The target is 6,7-dimethyl-8-ribityllumazine synthase from Verrucomicrobiota.

Target sequence: MSRLSPEPSNIDGSDFRVAIVAARYNQIYVDGLLFGVQAALAKAGVLEEKIIIERVPGSNELPIAARLMAGKADFDAIVALGVIIAGGTKHFELVADSSNIGLQQVALELGIPVVNGVIVGDNEDLVKERCVGRIPKGAEFGQCALEMAQLRRDYR

Starting minibinder: LKIEFYELEDGAKKVVITDEDAGGKGYVQMMIKKLDDGKVFRPGLELVENGTKSTFKVFTIEEARKEIEENKKESKIYEAALEALEELLKQ

Here is the predicted structure of the unmutated complex.
């Protein structure tokens, strides 16, 4: 009766190919997320040479980069990583919304899971805790990628 | 250098070492989480001062120590990384 709980499943990722597209803006925080994703993928057996990473200037570039990567190889999942910290105007919310919509559109158009790993925070402390501190968001994004990659394979 | 230790909610232990004089561009992150076969996660990070390189590898503790030792002569941040690795292992 615990099927309703999301179990951290023992997904065998040894045959997966995973794309990661990571923004350079706020790089130390994005690299903290990337670190957690890579660790989760490695724990599941995804081979280092099957993890393809591209860097882009900012979160607005994540959707098109994901689309371009998918044109070059068959990926089981794509993880998009970015960090947007509030700057005192609503502009950061518009950037976050645009990126989110673009990532979802790429996923649906290509039939490839795209994990939205863009962290949006009101201040640097909230972002730091999730990206490099105690909250393992990167690992959570990696686990999401594994589960969705498996789901995609189950329905191919 | 700014050195910050974390214990993550999933049981991993992490250190972040930042060269504050490099405007946040020089850093190392190391994470230790034991696996059933005694391996640990240590994603490879490098000094991000004159270029960007992100390296991920699963190391045994001895492999991680050796890699840091081989690089410590070239960077203060790698000297601090060796001390930080030993501190993580005490816990």
């Amino acid at each position: 009766m615990s099927r309703l709980s999301p179990e951290p499943s023992n997904i065998d990722g040894s045959d997966f190919r995973v794309a990661i597209v990571a923004a350079r803006y706020n790089q130390i925080y994005v690299d903290g997320l990337l670190f957690g994703v890579q660790a989760a993928l490695a724990k599941a057996g995804v081979l280092e040479e099957k993890i393809i990473i591209e860097r882009v200037p900012g979160s607005n570039e994540l959707p098109i980069a994901a689309r371009l990567m998918a044109g070059k190889a068959d990926f089981d999942a794509i993880v998009a990583l970015g960090v947007i910290i509030a700057g005192g105007t609503k502009h950061f919310e518009l950037v976050a919304d645009s990126s989110n919509i673009g990532l979802q559109q790429v996923a649906l158009e290509l039939g490839i899971p795209v994990v939205n790993g863009v962290i949006v925070g009101d201040n640097e402390d909230l972002v730091k805790e999730r990206c490099v501190g105690r909250i393992p968001k990167g690992a959570e994004f990696g686990q999401c990628a594994l589960e969705m990659a498996q789901l995609r394979r189950d329905y191919r | 250098l700014k050195i910050e230790f974390y214990e993550l909610e999933d049981g991993a232990k992490k250190v972040v070492i930042t060269d504050e004089d490099a405007g946040g561009k020089g850093y190392v992150q190391m994470m230790i989480k034991k696996l059933d076969d005694g391996k640990v996660f240590r994603p490879g990070l490098e000094l991000v001062e004159n270029g960007t390189k992100s390296t991920f590898k699963v190391f045994t503790i001895e492999e991680a120590r050796k890699e840091i030792e081989e690089n410590k002569k070239e960077s203060k941040i790698y000297e601090a990384a060796l001390e930080a690795l030993e501190e993580l292992l005490k816990q």

All structures and outcomes here are computed predictions, and no affinity has been measured.

## Candidate 1: E7M/F41L

The starting design is the first reference. Its E7, in strand 1, grazes target R134, while F41, in strand 4, rests on target A39 and K43. The predicted call on E7M/F41L is no difference, and the reference stands. M7 remains peripheral, and the smaller L41 only brushes the phenylalanine's partners, a loss this interface appears to tolerate.

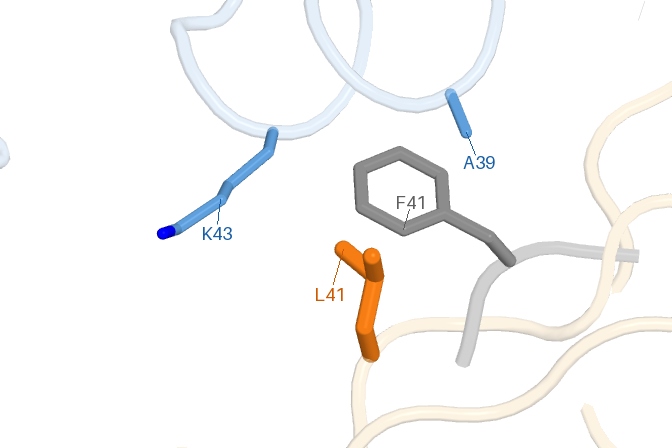
F41L beside target A39 and K43, with the old side chain gray, the new one orange and target residues blue. These views use one predicted model apiece and draw its polar contacts as dashes; the discussion ignores those that don't recur across predictions.

## Candidate 2: E9D/D10Y/K33Q

Binder loop residue E9 makes a backbone hydrogen bond with target R134, D10 touches target P136, and K33, in strand 3, lies near the like-charged target K43. E9D/D10Y/K33Q yields a binder predicted to grip about as firmly as the reference, which is retained. The pose shifts: Y10 spreads over target S5, P6, P136 and A139, and Q33 meets target F35. The backbone bond and some contacts of binder L8 and K14 disappear, so gains and losses may cancel.

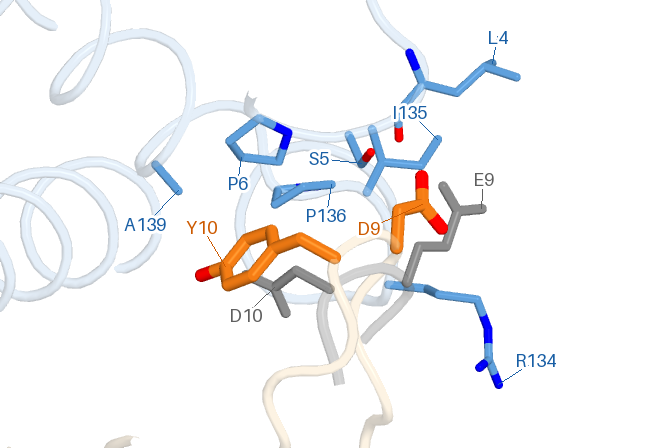
E9D/D10Y with target S5, P6, R134, P136 and A139.

## Candidate 3: E4D/V16I/Y27D

In the binder, E4 of strand 1 forms a salt bridge with target K128, and V16 of strand 2 skims target I28 and V132. Loop residue Y27 lies against target I28 and D31, hydrogen-bonding to the latter. With E4D/V16I/Y27D, predicted binding gets worse, and the candidate is dropped. No reliable pose emerges. Y27D plausibly trades a hydrogen-bond donor for a charge that repels D31, though the shorter D4 or bulkier I16 could contribute.

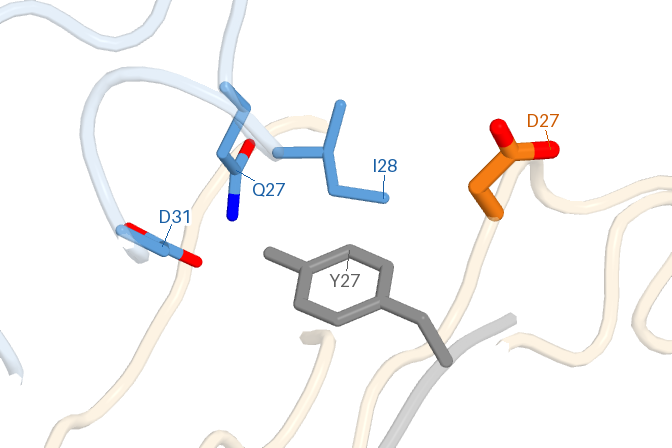
Y27D laid onto the reference pose near target Q27, I28 and D31.

## Candidate 4: G24P/E46R

Neither binder G24, in a loop, nor E46, in strand 4, makes steady contact with the target. G24P/E46R pushes predicted binding upward and becomes the reference. R46 now lies against target D31, where a positive side chain should suit better than a negative one. P24 stays off the interface but may stiffen its loop, so the credit cannot be divided.

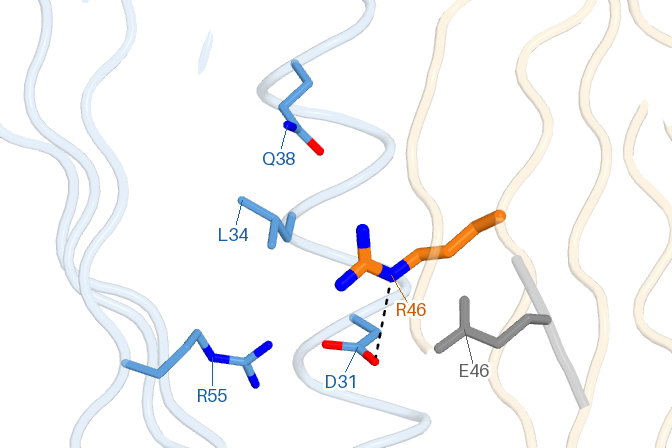
E46R with target D31, L34, Q38 and R55.

## Candidate 5: Y6L/E9W/Q29H

Binder Y6, in strand 1, covers target V132 and G133, and E9 holds its backbone bond to target R134. Q29, in strand 3, hydrogen-bonds to the backbone of target I28 and leans on target F35. Y6L/E9W/Q29H seems to hurt modelled binding severely and is discarded. The complex cannot be placed with confidence. Leucine offers less surface than tyrosine, and histidine may miss glutamine's bond, but neither effect is isolated.

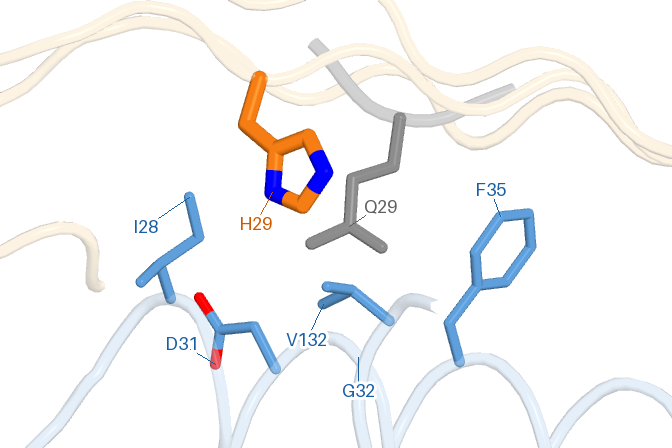
Q29H laid onto the reference pose among target I28, D31, F35 and V132.

## Candidate 6: K14I/M30Q

Binder K14, in strand 2, lies against target F35, which M30, in strand 3, only grazes. The predicted call on K14I/M30Q is far worse, so the reference stays. There is no dependable pose to inspect. Isoleucine lacks lysine's reach and the amine that bonded to the backbone of target V132 in the starting design, while glutamine at 30 might disturb the binder's own packing.

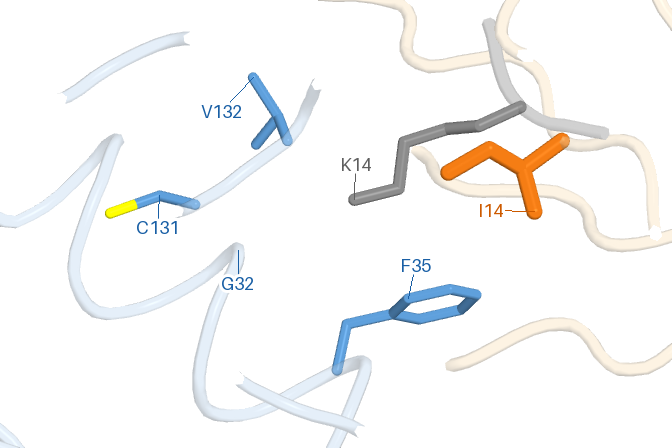
K14I near target G32, F35, C131 and V132.

## Candidate 7: E4Y/D10K/F56M

Binder E4 pairs with target K128, D10 touches target P136, and F56, in strand 5, sits against target F35 and Q38. E4Y/D10K/F56M yields a binder expected to grip far less firmly, and it is set aside. Its placement is uncertain. Losing both a salt bridge and a flat aromatic surface may be responsible, and K10 also brings positive charge toward target R134.

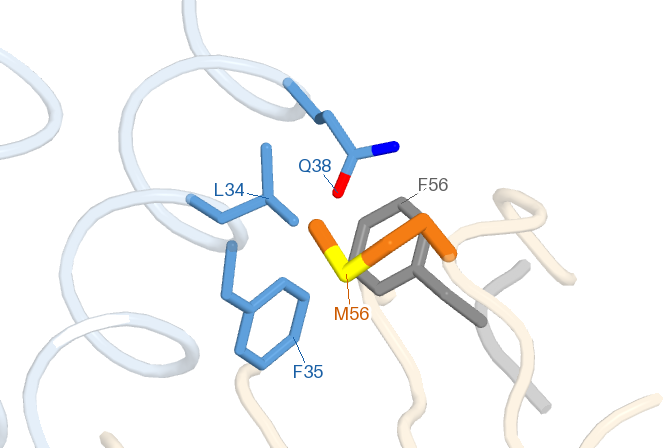
F56M laid onto the reference pose beside target L34, F35 and Q38.

## Candidate 8: K14Y/M30S/G44D

All three binder positions border target F35: K14 rests on it, while M30 and strand 4's G44 just brush it. With K14Y/M30S/G44D, predicted binding gets much worse, leaving the reference in place. No convincing pose forms. Positions 14 and 30 again change together, so either could matter, and a carboxylate at 44 is probably a poor neighbor for the target's aromatic ring.

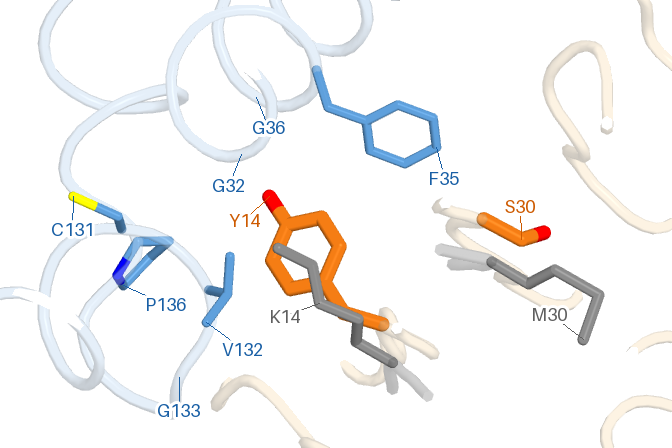
K14Y/M30S near target F35, V132 and G133.

## Candidate 9: K34L/P43A/L47E

Binder K34, in strand 3, and P43 and L47, in strand 4, have no lasting target contacts. K34L/P43A/L47E pushes predicted binding sharply upward, and all three substitutions are carried forward. The pose shifts and A43 settles on target F35. Binder K14 hydrogen-bonds to the backbone of target V132 and G133, and binder V16 closes on V132. Removing proline restores a backbone amide and may regularize the strand, although L34 and E47 could help without touching the target.

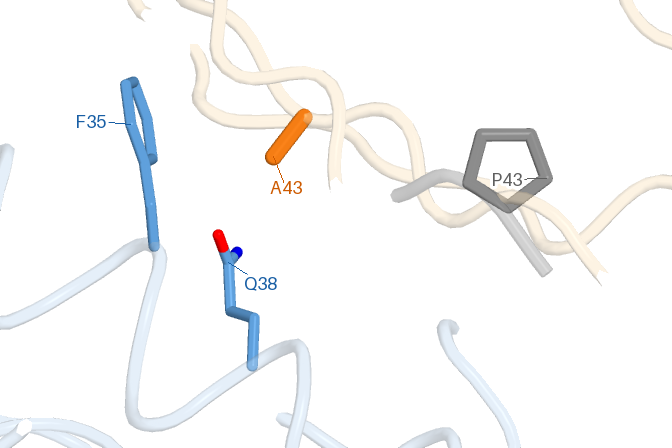
P43A beside target F35 and Q38.

## Candidate 10: S54A/F56L

In binder strand 5, S54 hydrogen-bonds to target Q38. F56 now nestles among target Q38, A42, E48 and I51, with a backbone-mediated hydrogen bond to E48. S54A/F56L seems to hurt modelled binding badly and is not kept. No trustworthy pose remains. Alanine cannot replace the hydroxyl, and leucine probably underfills the phenylalanine's site, weakening two neighboring contacts at once.

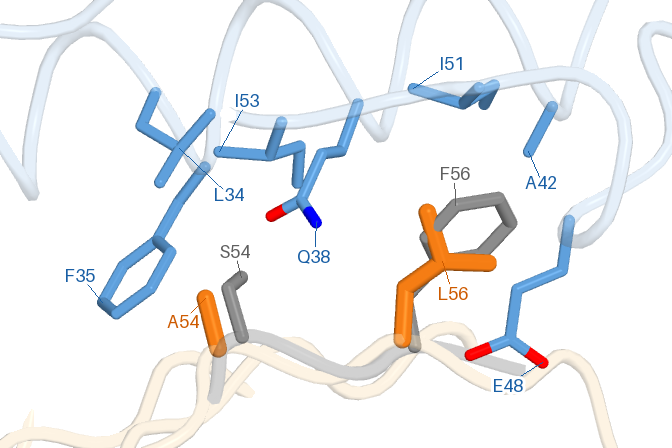
S54A/F56L with target Q38, A42, E48 and I51.

## Candidate 11: G44S/L45I/E62D

In binder strand 4, G44 grazes target F35, and L45 grazes target D31 and F35. E62, in the first helix, makes no steady contact. The predicted call on G44S/L45I/E62D is better, making it the reference. I45 fits more closely against both partners, while S44 stays marginal and D62 remains off the interface. The closer fit may explain the gain, together with the preference of serine over glycine, and isoleucine over leucine, for strands.

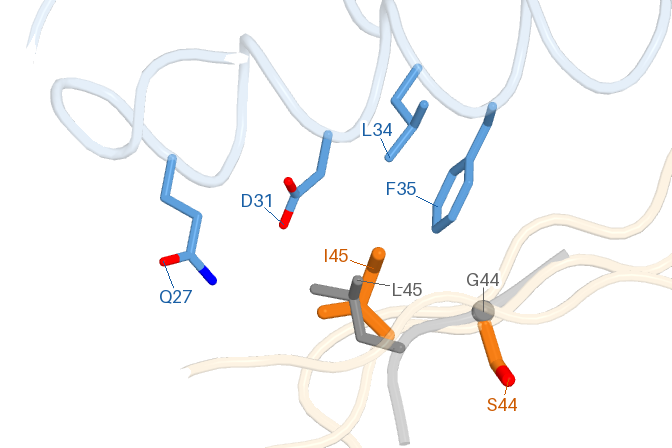
G44S/L45I near target D31, L34 and F35.

## Candidate 12: L8H/F56D

Binder L8, in strand 1, contacts target R134 and P136, and F56 occupies its site among target Q38, A42, E48 and I51. L8H/F56D yields a binder predicted to grip far less firmly, so it goes no further. H8 keeps only R134. D56 gains a hydrogen bond to Q38 but loses A42 and I51 and puts negative charge near E48. The new bond probably cannot repay the lost nonpolar contact and the repulsion.

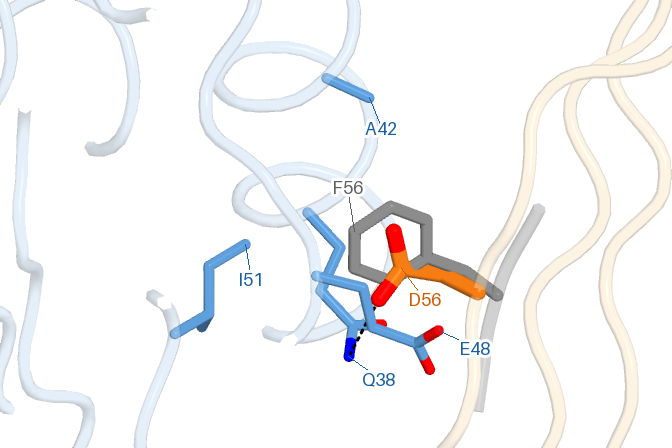
F56D among target Q38, A42, E48 and I51.

## Candidate 13: T18I/F59L

Binder T18, in strand 2, lightly touches target I28, and F59, in strand 5, has no steady partner on the target. With T18I/F59L, predicted binding gets better, and the pair joins the reference. Neither residue gains a contact, so any benefit looks indirect. Elsewhere, binder E20 reaches target I28, Q29 regains its bond to that residue's backbone, and binder K2 no longer sits near the like-charged target K128.

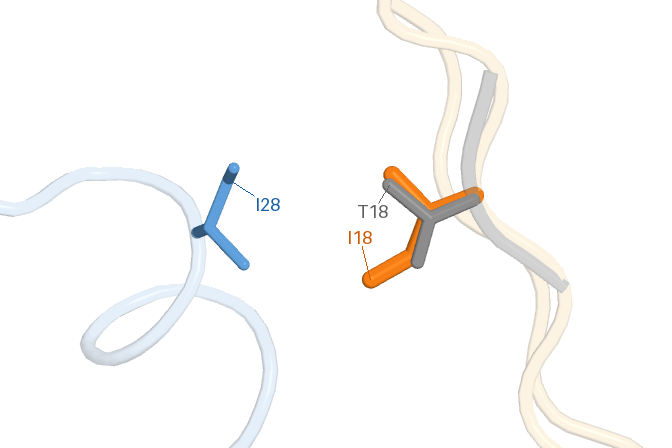
T18I beside target I28.

## Candidate 14: Q29K/F41S/F56L

Binder Q29 bonds to the backbone of target I28 and touches target F35. F41 covers target Q38, A39 and A42, next to F56 in its site by target E48 and I51. Q29K/F41S/F56L pushes predicted binding steeply downward and is rejected. The pose is unresolved. Removing both rings likely strips much of the cover from the target helix, although K29 may share the blame.

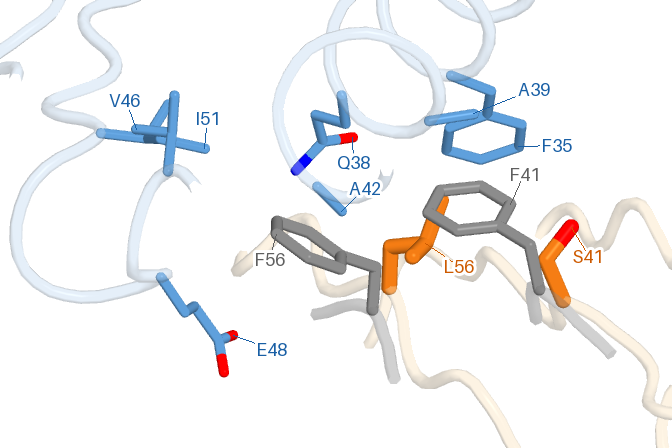
F41S/F56L near target Q38, A39, A42, E48 and I51.

## Candidate 15: L8W/K14E

Binder L8 rests on target R134, and K14 hydrogen-bonds to the backbone of target V132 and G133. L8W/K14E seems to hurt modelled binding greatly, and the reference holds. W8 bonds to the G133 backbone and reaches target P136 and A139, but E14 barely meets V132, and binder Y6, E9 and V16 each lose a contact. Glutamate cannot donate hydrogen bonds to backbone carbonyls, which is a likely cause, though the bulky tryptophan may also displace its neighbors.

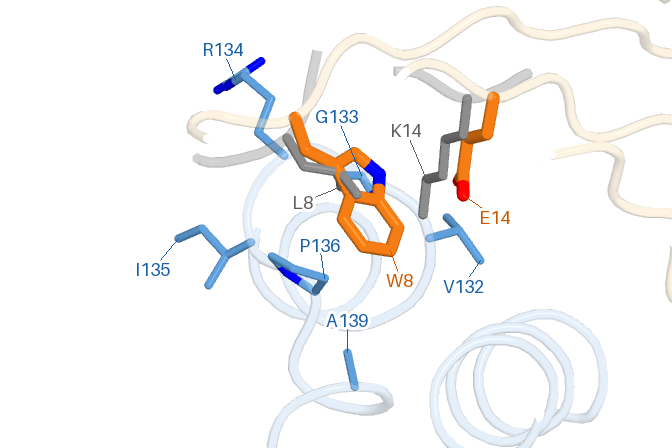
L8W/K14E with target V132, G133, R134, P136 and A139.

## What the target favors

The best design is candidate 13, which carries T18I/G24P/K34L/P43A/G44S/L45I/E46R/L47E/F59L/E62D. It has a confidently modelled interface and is predicted to bind far better than the start.

Final sequence: LKIEFYELEDGAKKVVIIDEDAGPKGYVQMMIKLLDDGKVFRASIREVENGTKSTFKVLTIDEARKEIEENKKESKIYEAALEALEELLKQ

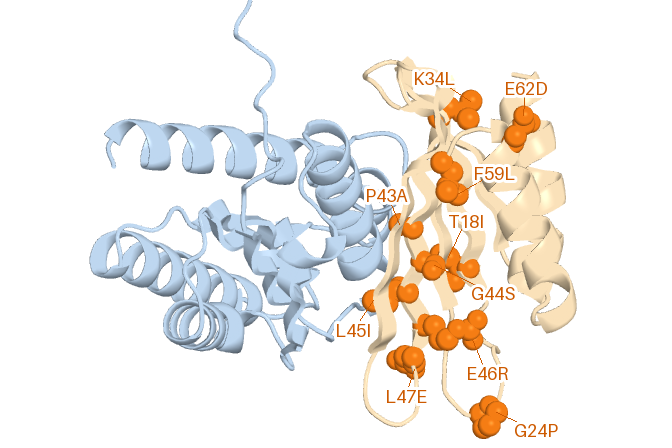
The final complex, with the target pale blue, the binder pale orange and side chains that differ from the start as orange spheres.

The predictions favor a binder sheet with nonpolar cover for the target helix around F35. Binder M31, A43 and I45 meet that ring, while F41 and F56 cover the stretch from target Q38 to A42, with F56 extending to E48 and I51. Every candidate that replaces F56 fares far worse, though none changes it alone. Leucine at 41 is tolerated in the starting pose.

Around this patch, the predictions favor hydrogen-bond donors: binder Y27 for target D31, Q29 for the I28 backbone, S54 for Q38, and K14 for the V132 and G133 backbone. Every candidate lacking K14 also fares far worse. Binder Y6, L8, V16 and the E9 backbone hold the target segment from V132 to R134, and the acidic binder residues E4 and D36 pair with target K128 and K43.

The modelled results argue against acidic side chains facing target D31, E48 or backbone carbonyls, against shrinking the ring at binder position 56, and perhaps against proline within strand 4. Since substitutions always come in groups, these preferences are inferences. The predicted gains all come from keeping the established contacts and adjusting positions that previously touched the target lightly or not at all.